# Minibinder against the dynein light chain: interface notes

Target, a dynein light chain from Protostomia: MIRDCDMSEEMQKEAVQQAERAVELHTVEKDIAQYIKKQFDKKYSPPWHCIVGQNFGSYVTHESNHFIYFYVGNLAILLFKTG

Starting design, a 94-residue minibinder: SESFKEKLTEDIRKEILDMMNEVLEEEGEEPLEFDELEFSEEALENPPQYASEDDDGSIKYGFPFKANGYLFIIIIEEDTMEIELFYRKLVENQ

Modelled complex:
Amino acid sequence: MIRDCDMSEEMQKEAVQQAERAVELHTVEKDIAQYIKKQFDKKYSPPWHCIVGQNFGSYVTHESNHFIYFYVGNLAILLFKTG
Amino acid sequence: SESFKEKLTEDIRKEILDMMNEVLEEEGEEPLEFDELEFSEEALENPPQYASEDDDGSIKYGFPFKANGYLFIIIIEEDTMEIELFYRKLVENQ
């Protein structure tokens, strides 16, 4: 039986990889967010939304399907899908 | 020019609250009071930046806010202070 968790783990891995790439290519947080969003729109069913900042405060939440929150260095990255 | 913190007036905060409470009411949840919608000073000083599908050079900020079993994501365009709201029901792990 194929687990849906394998899809979530693949998406988590993709999100981290694309975020690491975005940080290598861009220094402006807006450009980093846009790179990640565009890569996810290409690979998965759009629309995706990405928010990048150094601190989201205490309102951070847990990961779920089509919602991923993580760090690359000091940058907090929130990536999620609507619809 | 005016900082984002200064632009985030009481009227704008009320508009955000009204939008969130419309969602909560539709979902059968308790509404939020005005003083429950708080922005951290750190987020106001250095707001998280949002990427939308159409990058027309505008600056947009995104603020995650957890309330009443929901995650709200408040998107605010800096120049106009126009608001877009996304939300999702939170699923609790174990």

## The site and the starting contacts

Dynein light chain is a small protein known for holding short segments of its partners along the edge of a strand. The site used here centers on the target's strand from His49 to Gly53. On one side lies a helix face with Glu29, Lys30, Ala33, Gln34 and Lys37. On the other are the loop from Gln54 to Thr61 and a patch that includes His66, Phe67 and Phe80.

The starting binder reaches the helix and strand through its loop from Pro48 to Ser58. Pro48 rests on target Phe56, Gln49 and Ala51 pair backbone to backbone with Val52 and Cys50, and Tyr50 bonds to His49. The binder's own strands cover the rest: Pro64 meets Phe56, Tyr59 and Leu78, while Leu71 and Arg88 lie against Phe67.

Every statement about binding on this page rests on a computer's prediction of the interface, and the structures are modelled too; nothing here is measured. Each mutant is compared with the reference, the best design so far, which at first is the starting design.

## Helix 2, the Pro48 loop and Pro64

The first mutant carries one change in binder helix 2, alanine 43 to glycine. Computed binding stays level, and the reference is kept. Neither residue holds a steady contact with the target, so there is probably little at this position to lose.

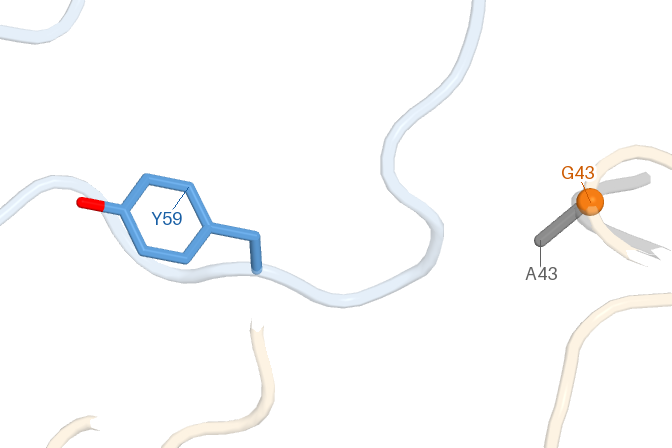
Close-up of alanine 43 to glycine near target Tyr59, with the old side chain in gray, the new one in orange and the target in blue. Dashes in these pictures mark polar contacts in a single prediction; only those that persist from model to model count as bonds in the text.

Next come two changes together, proline 48 to leucine and proline 64 to alanine. The pair is computed to be unfavorable and is not carried forward. In the reference both prolines touch target Phe56, and Pro64 also reaches Tyr59 and Leu78. The mutant's modelled placement is too uncertain to show what replaces those contacts, or which change does the harm.

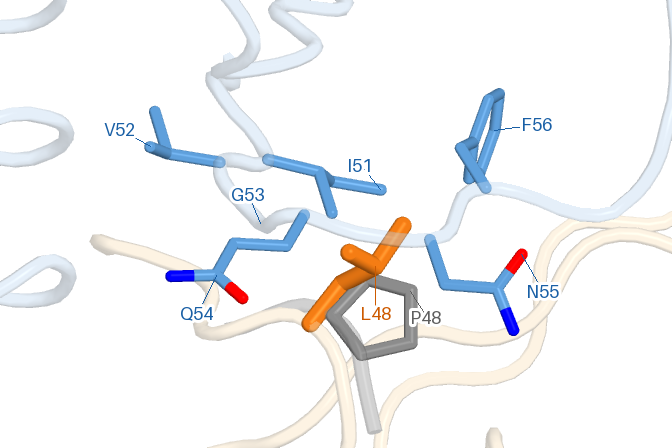
Close-up of proline 48 to leucine beside target residues Ile51 to Phe56.

Another double mutant combines proline 48 to aspartate with alanine 51 to phenylalanine. Computed binding goes down, and the reference stands. Pro48 sits on Phe56, while small Ala51 fits against Ala33 and Gln34 and pairs through its backbone with Cys50. A charge facing Phe56 and a bulky ring in a close-fitting spot are both plausible problems, but the placement is again unclear and the two effects can't be separated.

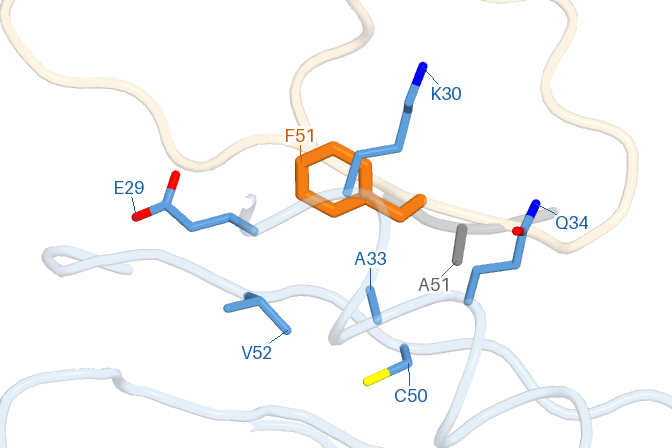
Close-up of alanine 51 to phenylalanine, with target Ala33, Gln34 and Cys50 among the residues drawn.

The following mutant pairs tyrosine 50 to tryptophan with proline 64 to valine. Together they are expected to hurt, so neither is kept. Tyr50 in the reference both bonds to His49 and lies over His49 and Ile51; Pro64 covers Phe56, Tyr59 and Leu78. Tryptophan is larger and lacks tyrosine's hydroxyl, which may matter here, but without a dependable model the contacts don't settle it.

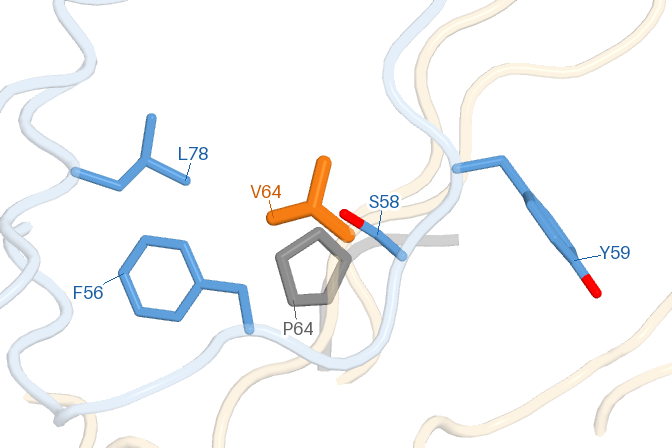
Close-up of proline 64 to valine, facing target Phe56, Ser58, Tyr59 and Leu78.

Position 48 is then tested alone, with proline 48 to lysine. This single change is computed to be unfavorable, and the reference remains as it was. Its new contacts can't be read with confidence. A likely reason is that a long, charged side chain is a poor partner for the greasy ring of Phe56.

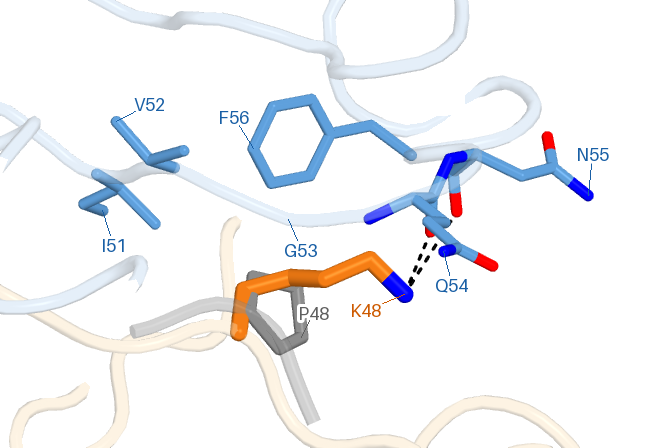
Close-up of proline 48 to lysine, with target Phe56 and the neighboring Ile51 to Asn55.

## The Ser40 loop, Lys66 and the Glu53 loop

Two changes arrive together here: serine 40 to aspartate, in a loop, and lysine 66 to glutamine, in strand 1. Computed binding goes up by a large margin, and this mutant becomes the new reference. Ser40 has no steady contact beforehand, whereas Asp40 lies against target Gly57. Lys66 only grazes Tyr59; Gln66 settles against Val60. The binder's Arg88 loses its bond to Ser64, a cost the rest appears to outweigh. Nothing isolates the two changes, so the gain belongs to the pair.

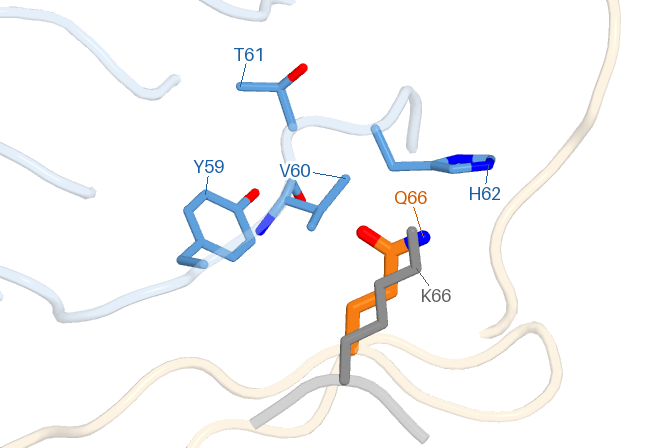
Close-up of lysine 66 to glutamine beside target Tyr59, Val60, Thr61 and His62.

With the reference now carrying Asp40 and Gln66, the next change is glutamate 53 to glutamine. It makes no real difference to computed binding and is not adopted. Both side chains only skim target Lys37 and Pro47. Removing the negative charge probably matters little because the contact is so light.

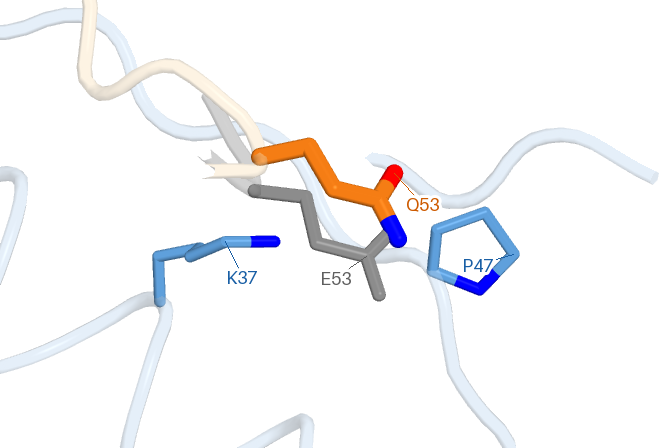
Close-up of glutamate 53 to glutamine near target Lys37 and Pro47.

Proline 48 to leucine returns, this time by itself. It is expected to hurt, and the reference keeps its proline. This mutant can be modelled clearly, and the result is instructive: Leu48 touches more of the target than Pro48 does, reaching Ile51, Val52 and Gly53 as well as Phe56. Elsewhere, though, Asp40 comes away from Gly57 and Pro64 from Phe56. The larger side chain may be gaining its own contacts at its neighbors' expense.

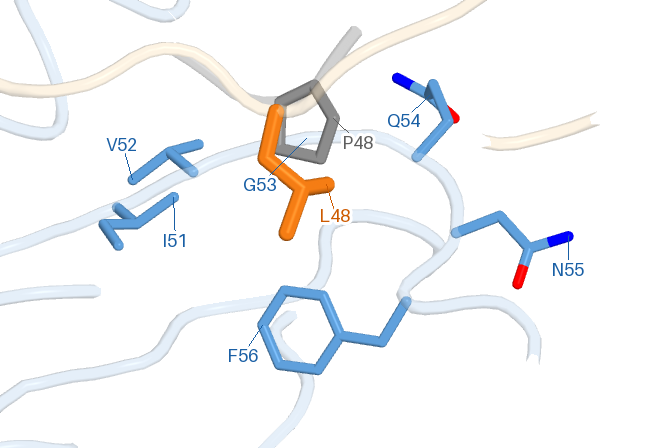
Close-up of proline 48 to leucine, now in the design with Asp40 and Gln66, beside target residues Ile51 to Phe56.

## Strand 3 around Arg88, and Gln49

A double mutant joins isoleucine 75 to tryptophan, in strand 2, with arginine 88 to valine, in strand 3. Computed binding goes down, and both changes are dropped. Trp75 gains a contact with target His49, but the binder's Phe86 loses its own hold on that residue. Arg88's side chain bonds to the backbone of Lys81 in the reference, while Val88 merely grazes Ser64 and Asn65. Valine is perhaps too short to replace what arginine provides, though the tryptophan could equally be to blame.

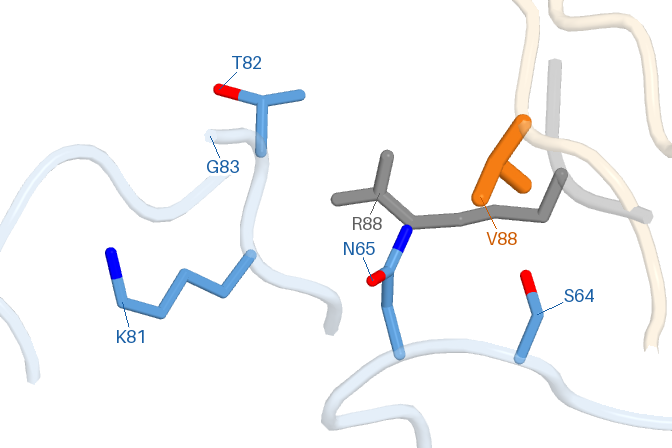
Close-up of arginine 88 to valine, with target Ser64, Asn65 and Lys81 among the residues drawn.

The same position is tried alone as arginine 88 to phenylalanine. This change is computed to be favorable, and Phe88 enters the reference. The bond to the backbone of Lys81 is gone, replaced by contact with His66 and Phe80. An aromatic ring suits this neighborhood, since it can lie against other rings where arginine offers a charge. In the same model, Gln66 bonds to His62 and Leu90 meets Phe67.

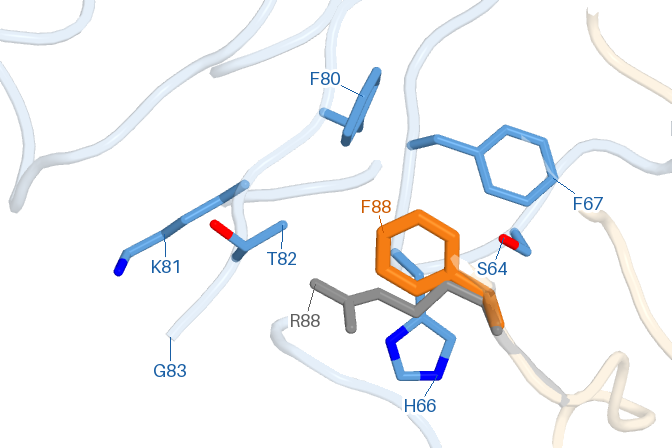
Close-up of arginine 88 to phenylalanine, facing target His66, Phe67 and Phe80.

Two lysines come next, glutamine 49 to lysine and glutamine 66 to lysine. The combination is expected to hurt and goes no further. Lys49 does form a salt bridge with target Glu29 and keeps its backbone pairing with Val52, but it loses the side-chain bond to the backbone of Lys30. Lys66 loses its hold on His62 and finds no steady partner. The contacts suggest that the new salt bridge does not pay for these losses, without saying which position costs more.

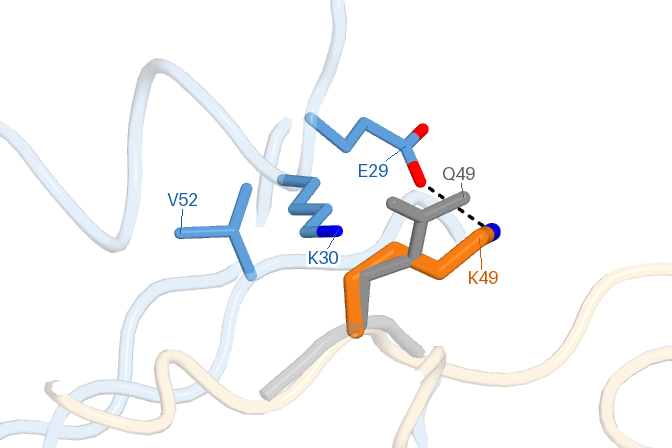
Close-up of glutamine 49 to lysine beside target Glu29, Lys30 and Val52.

## Gly62, and the loop from Asp40 to Pro48

In strand 1, glycine 62 to arginine is tested alone. Computed binding goes down sharply, and the glycine stays. Gly62 only brushes Ile51, while Arg62 bonds to His49 and lies against it, close to the like charge of target Lys37. The whole binder also sits differently on the target. A bulky, charged side chain probably can't be fitted into this tight spot without disturbing the rest.

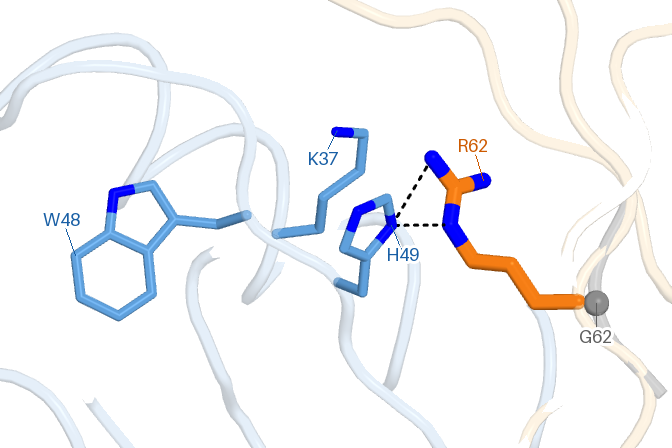
Close-up of glycine 62 to arginine near target Lys37, Trp48 and His49, with the old binder laid onto the new pose.

Aspartate 40 to tyrosine is combined with proline 48 to leucine. The pair is computed to be unfavorable, so the reference is unchanged. Tyr40 still rests on Gly57 but gives up Asp40's bond to Asn55. Leu48 reaches Ile51, Val52 and Gly53 yet leaves Phe56, and Pro64 loses Phe56 too. Leucine at 48 already lowers computed binding by itself, so the tyrosine's share can't be judged.

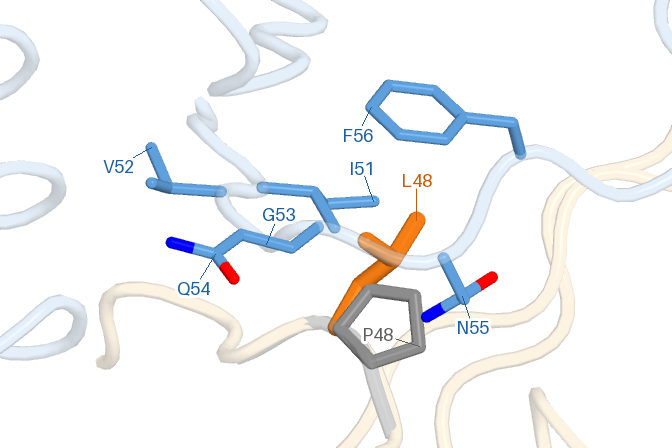
Close-up of proline 48 to leucine alongside Tyr40, with target residues Ile51 to Phe56.

Another pair follows: asparagine 46 to tryptophan and glutamine 66 to aspartate. Computed binding is essentially unchanged, and the reference is retained. Asn46 only skims Gln54 and Asn55, and Trp46 finds nothing steady. Asp66 bonds to Thr61 and His62, where Gln66 bonds to His62 and lies against it. Both are polar side chains able to bond here, which may be why the swap is tolerated.

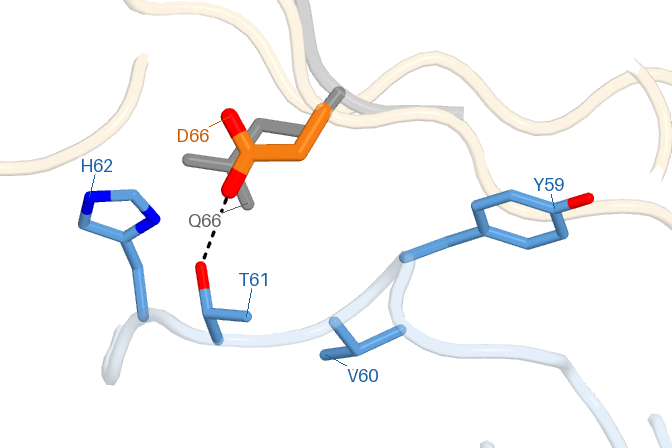
Close-up of glutamine 66 to aspartate beside target Tyr59, Val60, Thr61 and His62.

## Strand 2 at Leu71, and the strands beside it

Two small trims are made at once, isoleucine 12 to valine in helix 1 and leucine 71 to valine in strand 2. Computed binding goes up, and both valines join the reference. Position 12 has no steady target contact before or after. Leu71 touches Phe67; Val71 touches both Phe67 and Val60, and Gln66 now lies along Tyr59, Val60 and Thr61. Some contacts disappear, including Glu42's bond to Asn55. The shorter side chain at 71 may allow a closer fit, but the two changes are never separated.

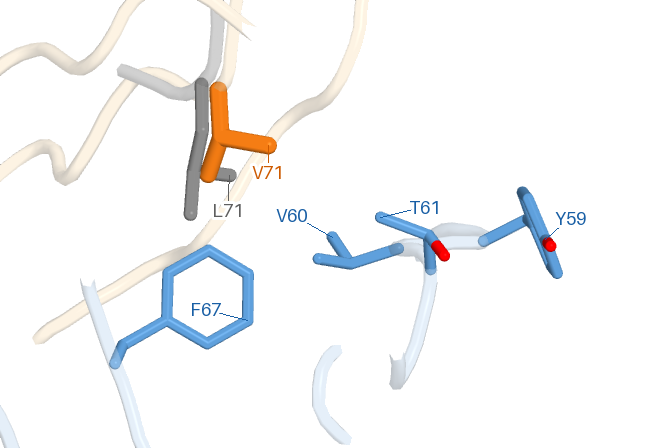
Close-up of leucine 71 to valine facing target Val60 and Phe67, with Tyr59 and Thr61 nearby.

Position 88 is revisited with phenylalanine 88 to glutamine. This is expected to hurt, and Phe88 stays. The ring's contacts with His66 and Phe80 give way to a single one with Phe67, and Gln66 loses Val60 and Thr61. A polar side chain is probably a weaker match than an aromatic one for this ring-rich patch.

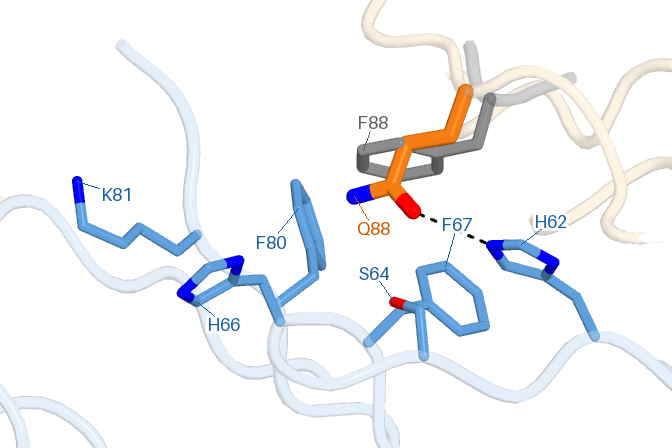
Close-up of phenylalanine 88 to glutamine, with target His66, Phe67 and Phe80 among the residues drawn.

Two methionines are then introduced, phenylalanine 63 to methionine and leucine 90 to methionine. The result is a draw in computed binding, and the reference doesn't move. Phe63 merely grazes Phe56, and Met63 has no steady contact. Leu90 rests on Thr61, which Met90 touches only lightly. Nearby, the binder's Phe39 picks up Gly57 and Ser58, which may offset the looser contacts.

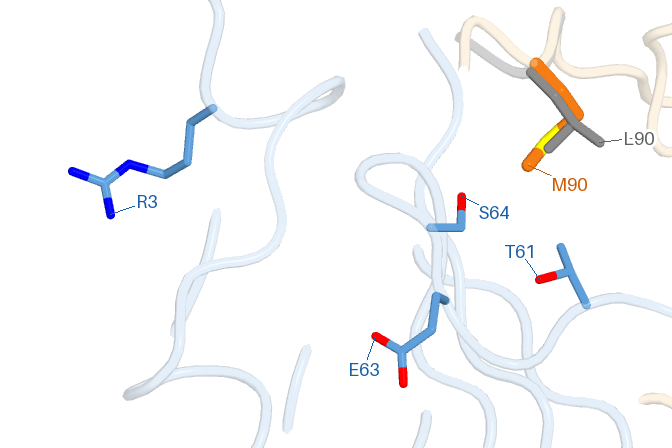
Close-up of leucine 90 to methionine near target Arg3, Thr61, Glu63 and Ser64.

Back in the loop, glutamate 53 to proline is tried. It neither helps nor hurts appreciably, and the glutamate is kept. Glu53 forms a salt bridge with target Lys37 but also sits near the like charge of Asp41. Pro53 gives up both and leans on His49 instead, so the gains and losses may roughly cancel.

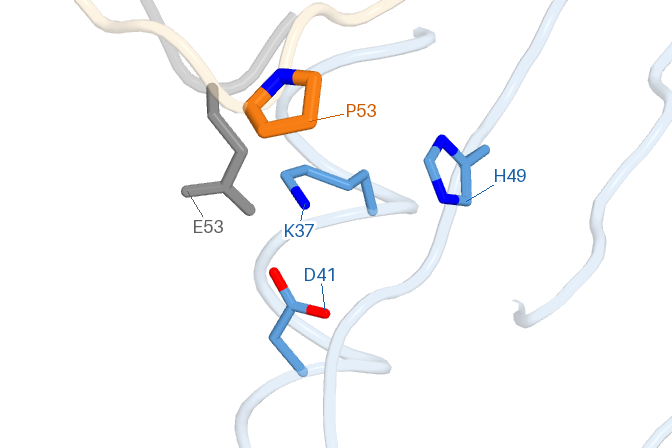
Close-up of glutamate 53 to proline beside target Lys37, Asp41 and His49.

## The final design and what this target wants

The best design overall is the reference that holds Val12, Asp40, Gln66, Val71 and Phe88. Its computed binding is far above that of the starting design: SESFKEKLTEDVRKEILDMMNEVLEEEGEEPLEFDELEFDEEALENPPQYASEDDDGSIKYGFPFQANGYVFIIIIEEDTMEIELFYFKLVENQ

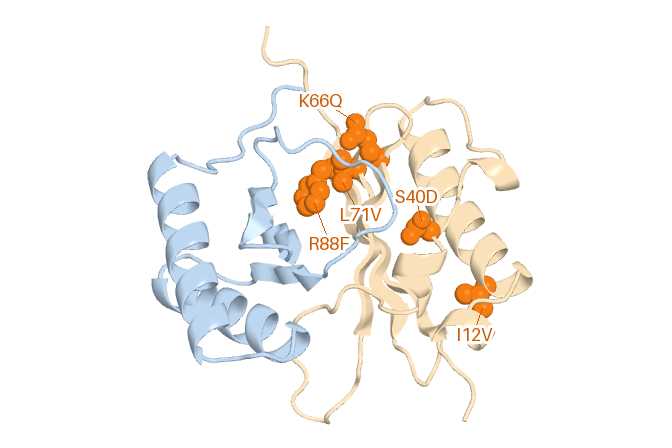
The whole final complex, with the target in pale blue, the binder in pale orange and the side chains that differ from the start as orange spheres.

The predictions favor a binder that lines its loop up with the target's strand from His49 to Gly53 and closes over the aromatic residues on either side. In that loop, position 48 wants a compact, uncharged proline against Phe56. Lysine and leucine each lower computed binding on their own, and leucine does so even while touching more of the target, so counting contacts is a poor guide. Gln49, Tyr50 and Ala51 look worth keeping, though changes there are tested only alongside others.

Position 88 gives the clearest lesson. It faces His66 and Phe80 and favors an aromatic side chain: phenylalanine is predicted to beat both arginine and glutamine in single changes. Valine also does poorly there, but only in company with Trp75.

Position 62 should stay glycine, since arginine brings the sharpest predicted loss. Position 66 suits a polar, uncharged glutamine reaching toward Tyr59, Val60 and Thr61, and aspartate seems tolerable; lysine looks weaker, although every test of this position comes with a second change. Asp40 beside Asn55 and Gly57, and Val71 against Val60 and Phe67, also belong to favorable pairs, so their individual worth stays open.

Glu53 can become glutamine or proline with little predicted effect, and Ala43 tolerates glycine. Such lightly engaged positions offer freedom for other design needs. The changes to avoid are bulk where the fit is close and charge set against the target's greasy rings.